Q: The target is a CoA-binding protein from Myxococcia, possibly a single domain of it.

Target sequence: MGLAVAPETAETSRVELPSHVADLLGRTRRQGTIVAVLGASNDRSKFGNIIVRDLVRKGFSVRPINPHASEVCGLPCHPTLAAAGRIHIADFVVPPEVSRRIVSDLKGSEADVLWFQPGSFDAEVVALARTKVPLVVAGPCIMVEAE

Starting antibody Fv, with heavy (H:) and light (L:) chains each numbered sequentially: VH: EVQLVQSGAEVKKPGASVKVSCKASGYTFDDYKMYWVRQAPGQGLEWIGEIILEVDVINFNEKFKSRATLTVDTSTSTAYLELSSLRSEDTAVYYCARGVTEPYWGQGTLVTVSS VL: DIQMTQSPSSLSASVGDRVTITCKASQNVYSDLAWFQQKPGKAPKGLIYSASTLQSGVPSRFSGSGSGTDFTLTISSLQPEDFATYYCQQYRNKPWTFGQGTKVEIK

Folding the sequences together gives this model.
Amino acid sequence: MGLAVAPETAETSRVELPSHVADLLGRTRRQGTIVAVLGASNDRSKFGNIIVRDLVRKGFSVRPINPHASEVCGLPCHPTLAAAGRIHIADFVVPPEVSRRIVSDLKGSEADVLWFQPGSFDAEVVALARTKVPLVVAGPCIMVEAE
Amino acid sequence: EVQLVQSGAEVKKPGASVKVSCKASGYTFDDYKMYWVRQAPGQGLEWIGEIILEVDVINFNEKFKSRATLTVDTSTSTAYLELSSLRSEDTAVYYCARGVTEPYWGQGTLVTVSS
Amino acid sequence: DIQMTQSPSSLSASVGDRVTITCKASQNVYSDLAWFQQKPGKAPKGLIYSASTLQSGVPSRFSGSGSGTDFTLTISSLQPEDFATYYCQQYRNKPWTFGQGTKVEIK
């Protein structure tokens, strides 16, 4: 019940989200919902940029994560998830091997939800993530799910 | 070289409006948000609000929300702060600024509100 | 709104002294805290962001520490150019808020 996984190739399909995750994305809640974007970028062609812009436009409190930038889209950028503080949703926009390294180092208190964008996970990453937090979303695009 | 150049000092009467400009150069204007801070004589700093240029999101300190307008002209890379219904306590130096982790500030614009 | 309280409001020190300024937030701001220096008639200048990360070009005698609600700016050996007013600023929650300032004066 705390896991939503779509096939890695089914990224355009909507997936039924756990109720707490759906609540975090709700239009009246989202200004209080803190979303970290791991793999945030100032390159406008990359999903790490597109997702940051989209979530800010939709009213979320966005924390970009990139060890090589101090700001992304005018927002303060943090080098690691831990440095960003307490997060509701950690949205992974990095290759699976990077996701695995980050997840392996988590204590489990950093975020309520680990959310893996298409291309950011494999079965090993999802299995590891489930050992860290009760709420894992893998496959759906957060921009699609957060209308 | 990032530069923020603001318009000159203004003297206004209570009840009037003022519009301060901030012309940016040396970076891609749309990639960074612009924010405004004021400082009354001998006082500390007060955040007024921000405009996130990429997505046209504007956030205000509630204190100013009913009287302040933030706009931009992307063709001239210029940001504007307009403050209406001026009071004597609005006398301050008004700064535009870009960024927190690598901040660049304009030189400041003194706005004096007196009868 | 998150209130930022600096201590002391002012201090007098001699060149070479170690100077410590504290900043207390009314709520947890994690490490989303910056320090600024301001000289009379000038715009503020950034010194530190993320509580402890030194801005490019800022001398290594400046350092920042702390997290959560309690933060410290330290000048390890005060220089003549360091006589100024110092402000902390939180950027965790909007509105962004500043401490009231700490004026560092020559003894």

A: None of these binders has been made or assayed, so all structures and binding effects are predictions.

Q: What does L:p.Tyr49Thr, in the framework, do?

A: Predicted binding is unchanged. The tyrosine lies against target Ser70, while the shorter threonine makes no lasting contact, so that packing seems dispensable. The starting design remains the template, the best design so far.

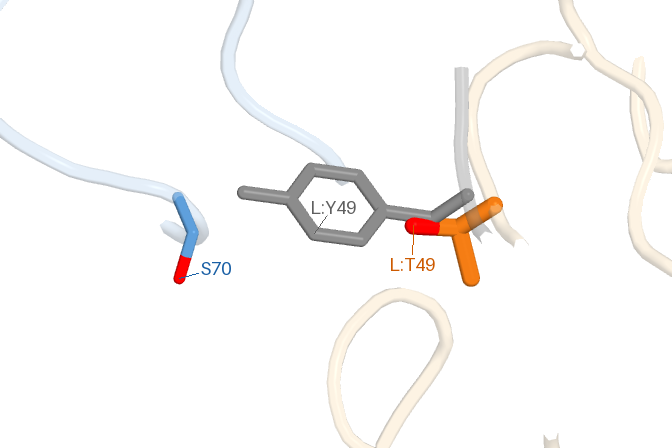
L:p.Tyr49Thr beside target Ser70, with the old side chain gray, the new one orange and the target blue. Each close-up shows one of several predicted models, with close polar atoms joined by dashes; the text counts only contacts that most of the models share.

Q: And H:p.Lys33Ser, in CDR-H1?

A: This edit is predicted to improve binding and enters the template. Lysine rests on target Gly74, whereas serine hydrogen-bonds to its backbone. A small polar group probably suits the exposed backbone better than a long, charged one. L:Asp32 also gains a hydrogen bond to target His78.

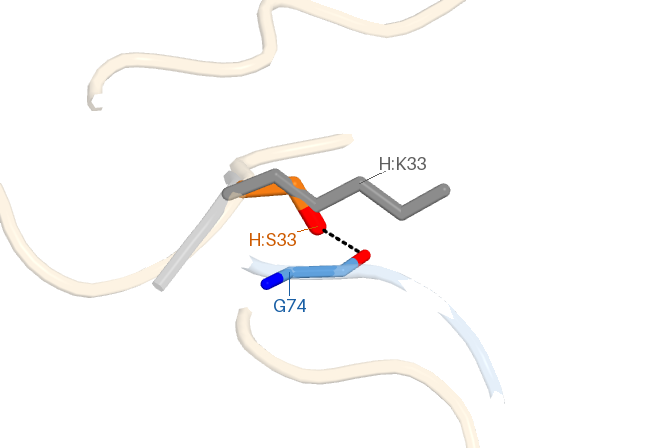
H:p.Lys33Ser with target Gly74.

Q: What about H:p.Asp31Tyr + L:p.Tyr49Ala, in CDR-H1 and the framework?

A: Predicted binding is reduced, so both are dropped. H:Asp31 gives up a salt bridge with target Arg44 for simple packing, and L:Ala49 no longer reaches target Ser70. H:Thr101 also loses hydrogen bonds to target Ser70 and Glu71. The lost charge pair may matter, but this step cannot separate the edits.

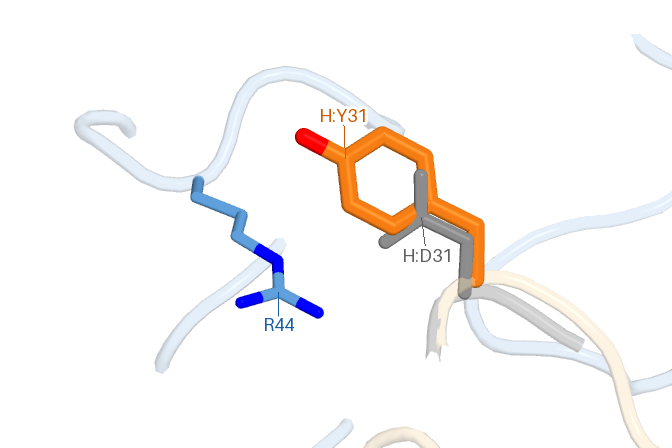
H:p.Asp31Tyr with target Arg44.

Q: How does L:p.Tyr91Phe, in CDR-L3, fare?

A: It leaves predicted binding unchanged and is not kept. Either ring sits against target Pro76, suggesting that the hydroxyl adds little. H:Thr101 loses a backbone hydrogen bond to target Glu71 at no evident cost.

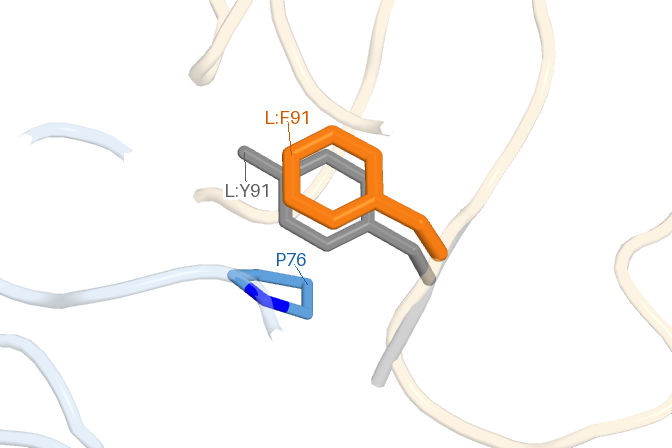
L:p.Tyr91Phe with target Pro76.

Q: What happens with H:p.Ile52Leu, in CDR-H2?

A: Predicted binding is improved, and leucine joins the template. Isoleucine only grazes target Val56, Cys73 and Leu75, while leucine settles onto Gly74. Branching farther from the backbone plausibly lets it fit the surface that glycine leaves open. H:Glu54 also gains a hydrogen bond to target Asn49.

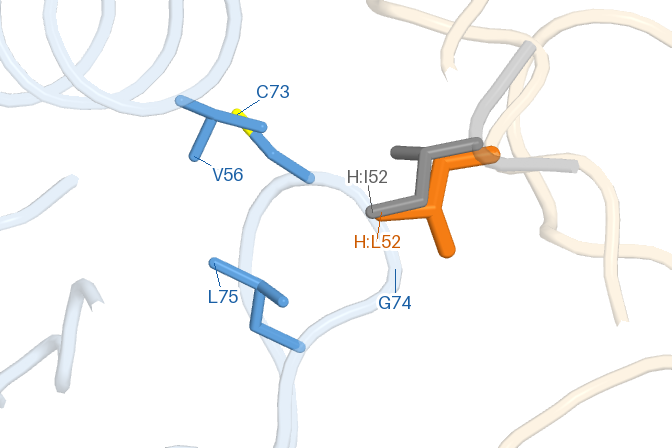
H:p.Ile52Leu among target Val56, Cys73, Gly74 and Leu75.

Q: And H:p.Gly99Val + L:p.Arg92Leu, in CDR-H3 and CDR-L3?

A: The pair is predicted to impair binding, and the template stands. Valine packs against target Glu71 and Pro76, where glycine hardly touches Glu71. L:Leu92 contacts target Arg63, removing a like-charge pairing but also the arginine's hydrogen bond to the target's Ala84 backbone.

Nearby, H:Leu52 shifts from target Gly74 to Leu75, H:Ser33 engages Gly74, and the bonds from H:Val100 to target Glu71 and H:Glu54 to target Asn49 disappear. The added bulk may displace the loops, though either edit could be responsible.

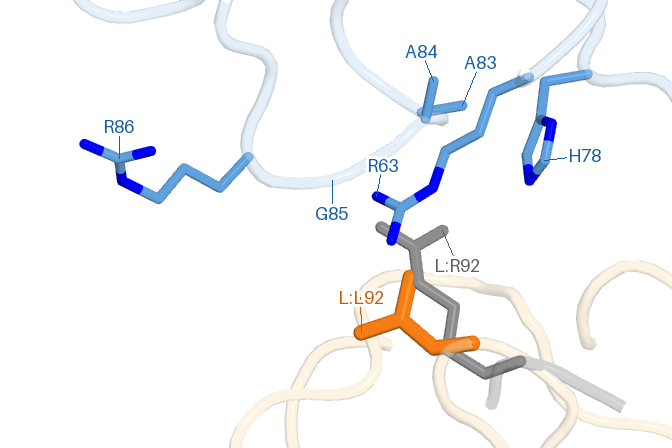
L:p.Arg92Leu near target Arg63, His78 and Ala84.

Q: What comes of H:p.Glu54Met + L:p.Trp96His, in CDR-H2 and CDR-L3?

A: Together they are predicted to improve binding, and both are carried forward. Glutamate forms a salt bridge with target Arg44 and a hydrogen bond with Asn49. Methionine forgoes these, keeps the packing on target Arg53 and Cys73, lies against Arg44 and hydrogen-bonds through its backbone to Arg57. Its flexible, nonpolar chain may suit the arginines' hydrocarbon stems.

H:Thr101 also gains a hydrogen bond to target Glu71. Neither residue at L:96 contacts the target steadily, but an indirect effect is possible, so the credit stays with the pair.

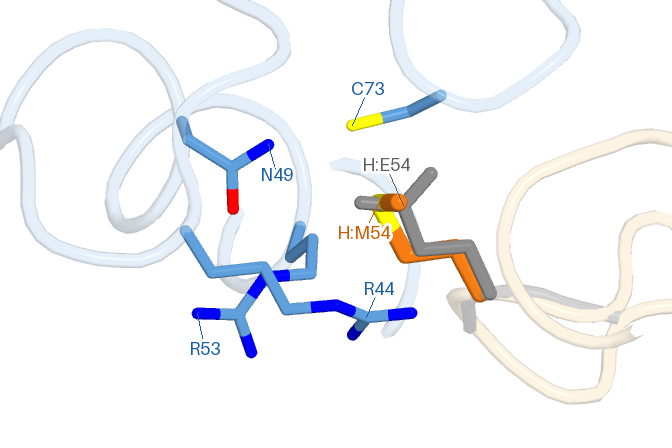
H:p.Glu54Met among target Arg44, Asn49, Arg53 and Cys73.

Q: What does H:p.Ile58Pro, in CDR-H2, do?

A: Predicted binding stays the same, as does the template. Neither residue has a stable target contact, and the loop appears to tolerate proline's rigidity.

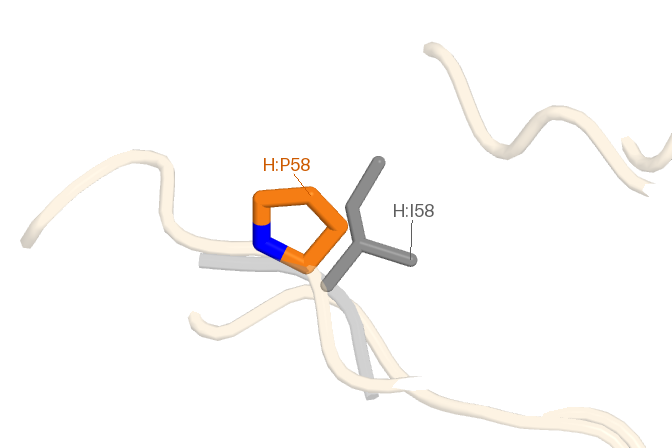
H:p.Ile58Pro, with no target residue close enough to draw.

Q: And H:p.Thr101Asp, in CDR-H3?

A: Predicted binding is sharply reduced, so threonine stays. It hydrogen-bonds to target Ser70 and Glu71, whereas aspartate has only packing and a backbone bond with Ser70. H:Val100 also loses its packing on target Pro76. The likely cause is that a hydrogen-bond donor gives way to a negative charge beside the negative Glu71.

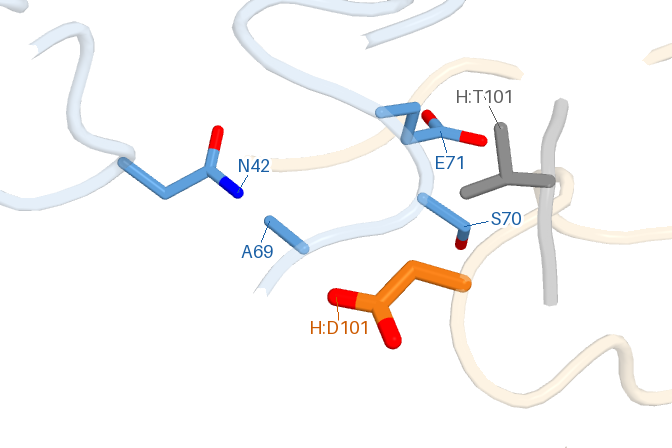
H:p.Thr101Asp near target Ser70 and Glu71, with the old binder laid onto the new pose.

Q: What about H:p.Asp31Tyr + H:p.Val100Thr, in CDR-H1 and CDR-H3?

A: Predicted binding is unchanged, and neither is adopted. H:Tyr31 exchanges the salt bridge to target Arg44 for packing on Asn42 and a backbone-to-backbone bond with Gly74. H:Thr100 keeps valine's backbone bond to target Glu71 and its Pro76 contact, but stops packing on Glu71.

Neighbors seem to compensate. H:Asp30 trades its backbone bond to target Arg44 for a salt bridge, and H:Tyr32 and H:Ser33 engage target Glu71 as H:Thr101 loses hydrogen bonds to Ser70 and Glu71.

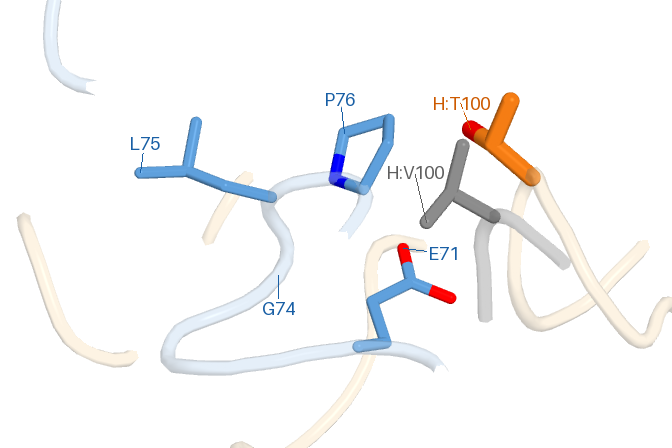
H:p.Val100Thr near target Glu71 and Pro76.

Q: How does H:p.Leu52Ile + L:p.Arg92Asp, in CDR-H2 and CDR-L3, turn out?

A: This step is predicted to impair binding and is discarded. Aspartate forms a salt bridge with target Arg63 but loses the bond to Ala84. Isoleucine gives up the packing on target Gly74 and merely brushes Cys73 and Leu75. H:Asp30 and H:Met54 lose contacts with target Arg44, despite new backbone-directed bonds from H:Ser33 and H:Thr101. Undoing the earlier leucine gain could explain the decline, leaving the aspartate's own effect unknown.

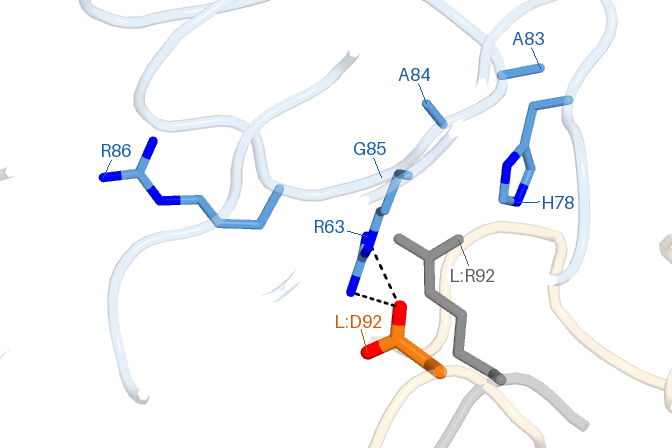
L:p.Arg92Asp near target Arg63, His78 and Ala84.

Q: And L:p.Val29Ile, in CDR-L1?

A: It makes no difference to predicted binding and is set aside. Neither side chain engages the target steadily, so the extra carbon presumably adds nothing to the interface.

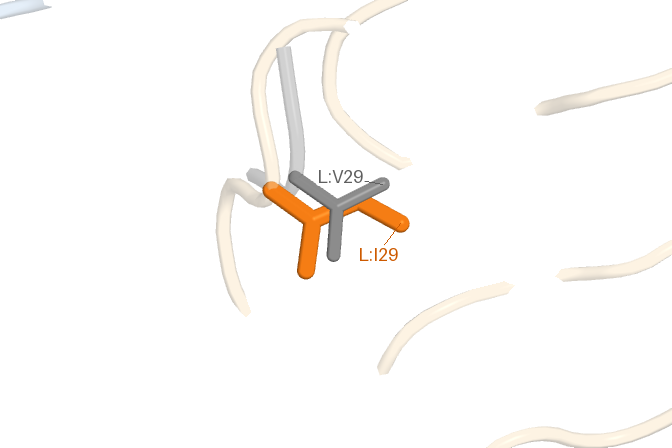
L:p.Val29Ile, with no target residue near enough to show.

Q: What follows from H:p.Asp30Asn + L:p.Tyr49Phe, in CDR-H1 and the framework?

A: Predicted binding is unchanged, and the template is retained. Aspartate's backbone bond to target Arg44 fades to a glancing contact with asparagine, while phenylalanine meets target Ser70 as tyrosine does. Neither that bond nor the hydroxyl looks essential.

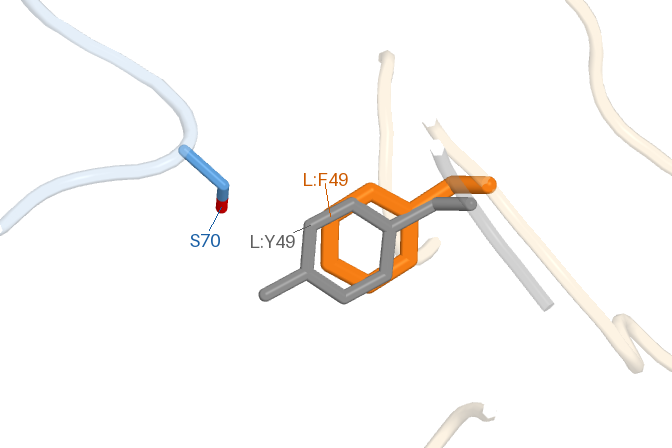
L:p.Tyr49Phe with target Ser70.

Q: What about H:p.Met34Ile, in CDR-H1?

A: Predicted binding holds level, and methionine stays. Both residues are hydrophobic and lack a persistent target contact, which fits a neutral result.

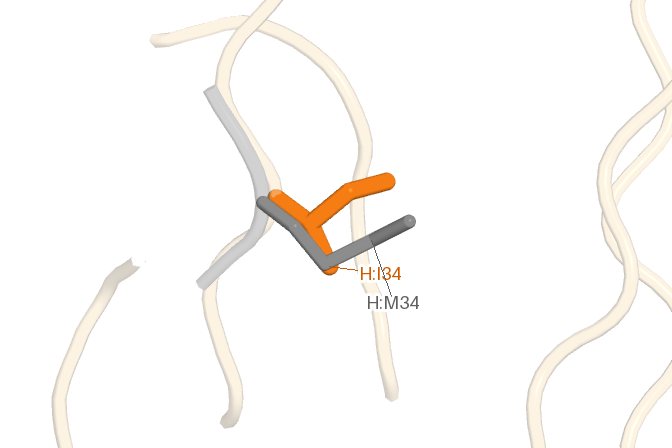
H:p.Met34Ile, with no target residue in drawing range.

Q: And H:p.Glu102Leu, in CDR-H3?

A: Predicted binding is reduced, so the edit is left out. Glutamate only skims target Ser70 and Glu71, and leucine makes no steady contact. However, neighboring H:Thr101 loses its packing and hydrogen bond with Ser70 and its backbone bond to Glu71. Glutamate may therefore help hold the loop in position.

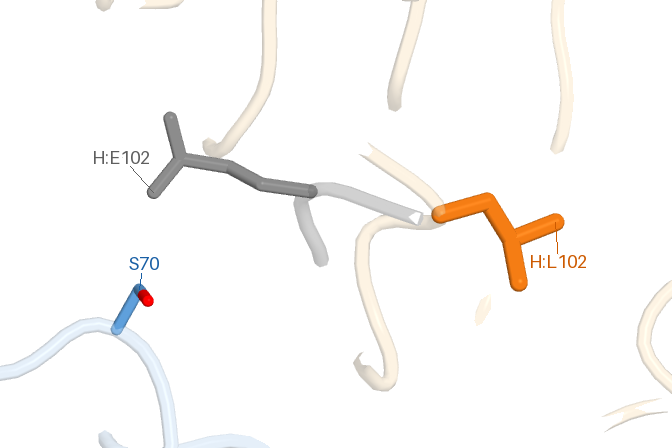
H:p.Glu102Leu near target Ser70.

Q: Which design is best overall?

A: The template carrying H:p.Lys33Ser + H:p.Ile52Leu + H:p.Glu54Met + L:p.Trp96His. Its predicted binding is greatly improved over the start, with a confidently modelled interface.

Final sequence: VH: EVQLVQSGAEVKKPGASVKVSCKASGYTFDDYSMYWVRQAPGQGLEWIGEILLMVDVINFNEKFKSRATLTVDTSTSTAYLELSSLRSEDTAVYYCARGVTEPYWGQGTLVTVSS VL: DIQMTQSPSSLSASVGDRVTITCKASQNVYSDLAWFQQKPGKAPKGLIYSASTLQSGVPSRFSGSGSGTDFTLTISSLQPEDFATYYCQQYRNKPHTFGQGTKVEIK

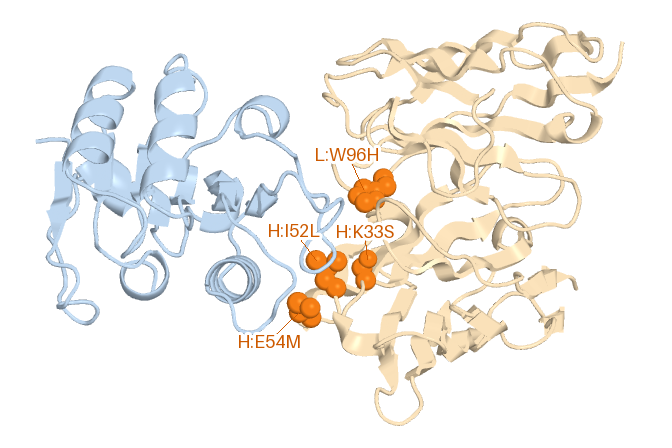
The final complex, with the target pale blue, the binder pale orange and side chains that differ from the start as orange spheres.

Q: What does this target want from a binder?

A: At target Ser70 and Glu71, the predictions favor a neutral hydrogen-bond donor, H:Thr101, with H:Glu102 beside it. Around target Gly74 they favor leucine at H:52 and a small serine at H:33, although the serine's hydrogen bond does not persist in the final model.

The target's Arg44, Arg53 and Arg57 are met by H:Asp31's salt bridge and by nonpolar H:Met54 and H:Val55, with the methionine favored in company with L:His96. Target Pro76 takes H:Val100 and an aromatic ring at L:91, while L:Asp32 and L:Arg92 hydrogen-bond to target His78 and Ala84.

Above all, the predictions argue against aspartate at H:101, and also against leucine at H:102. Added bulk at H:99 and replacement of L:Arg92 are doubtful, though they appear only in paired edits.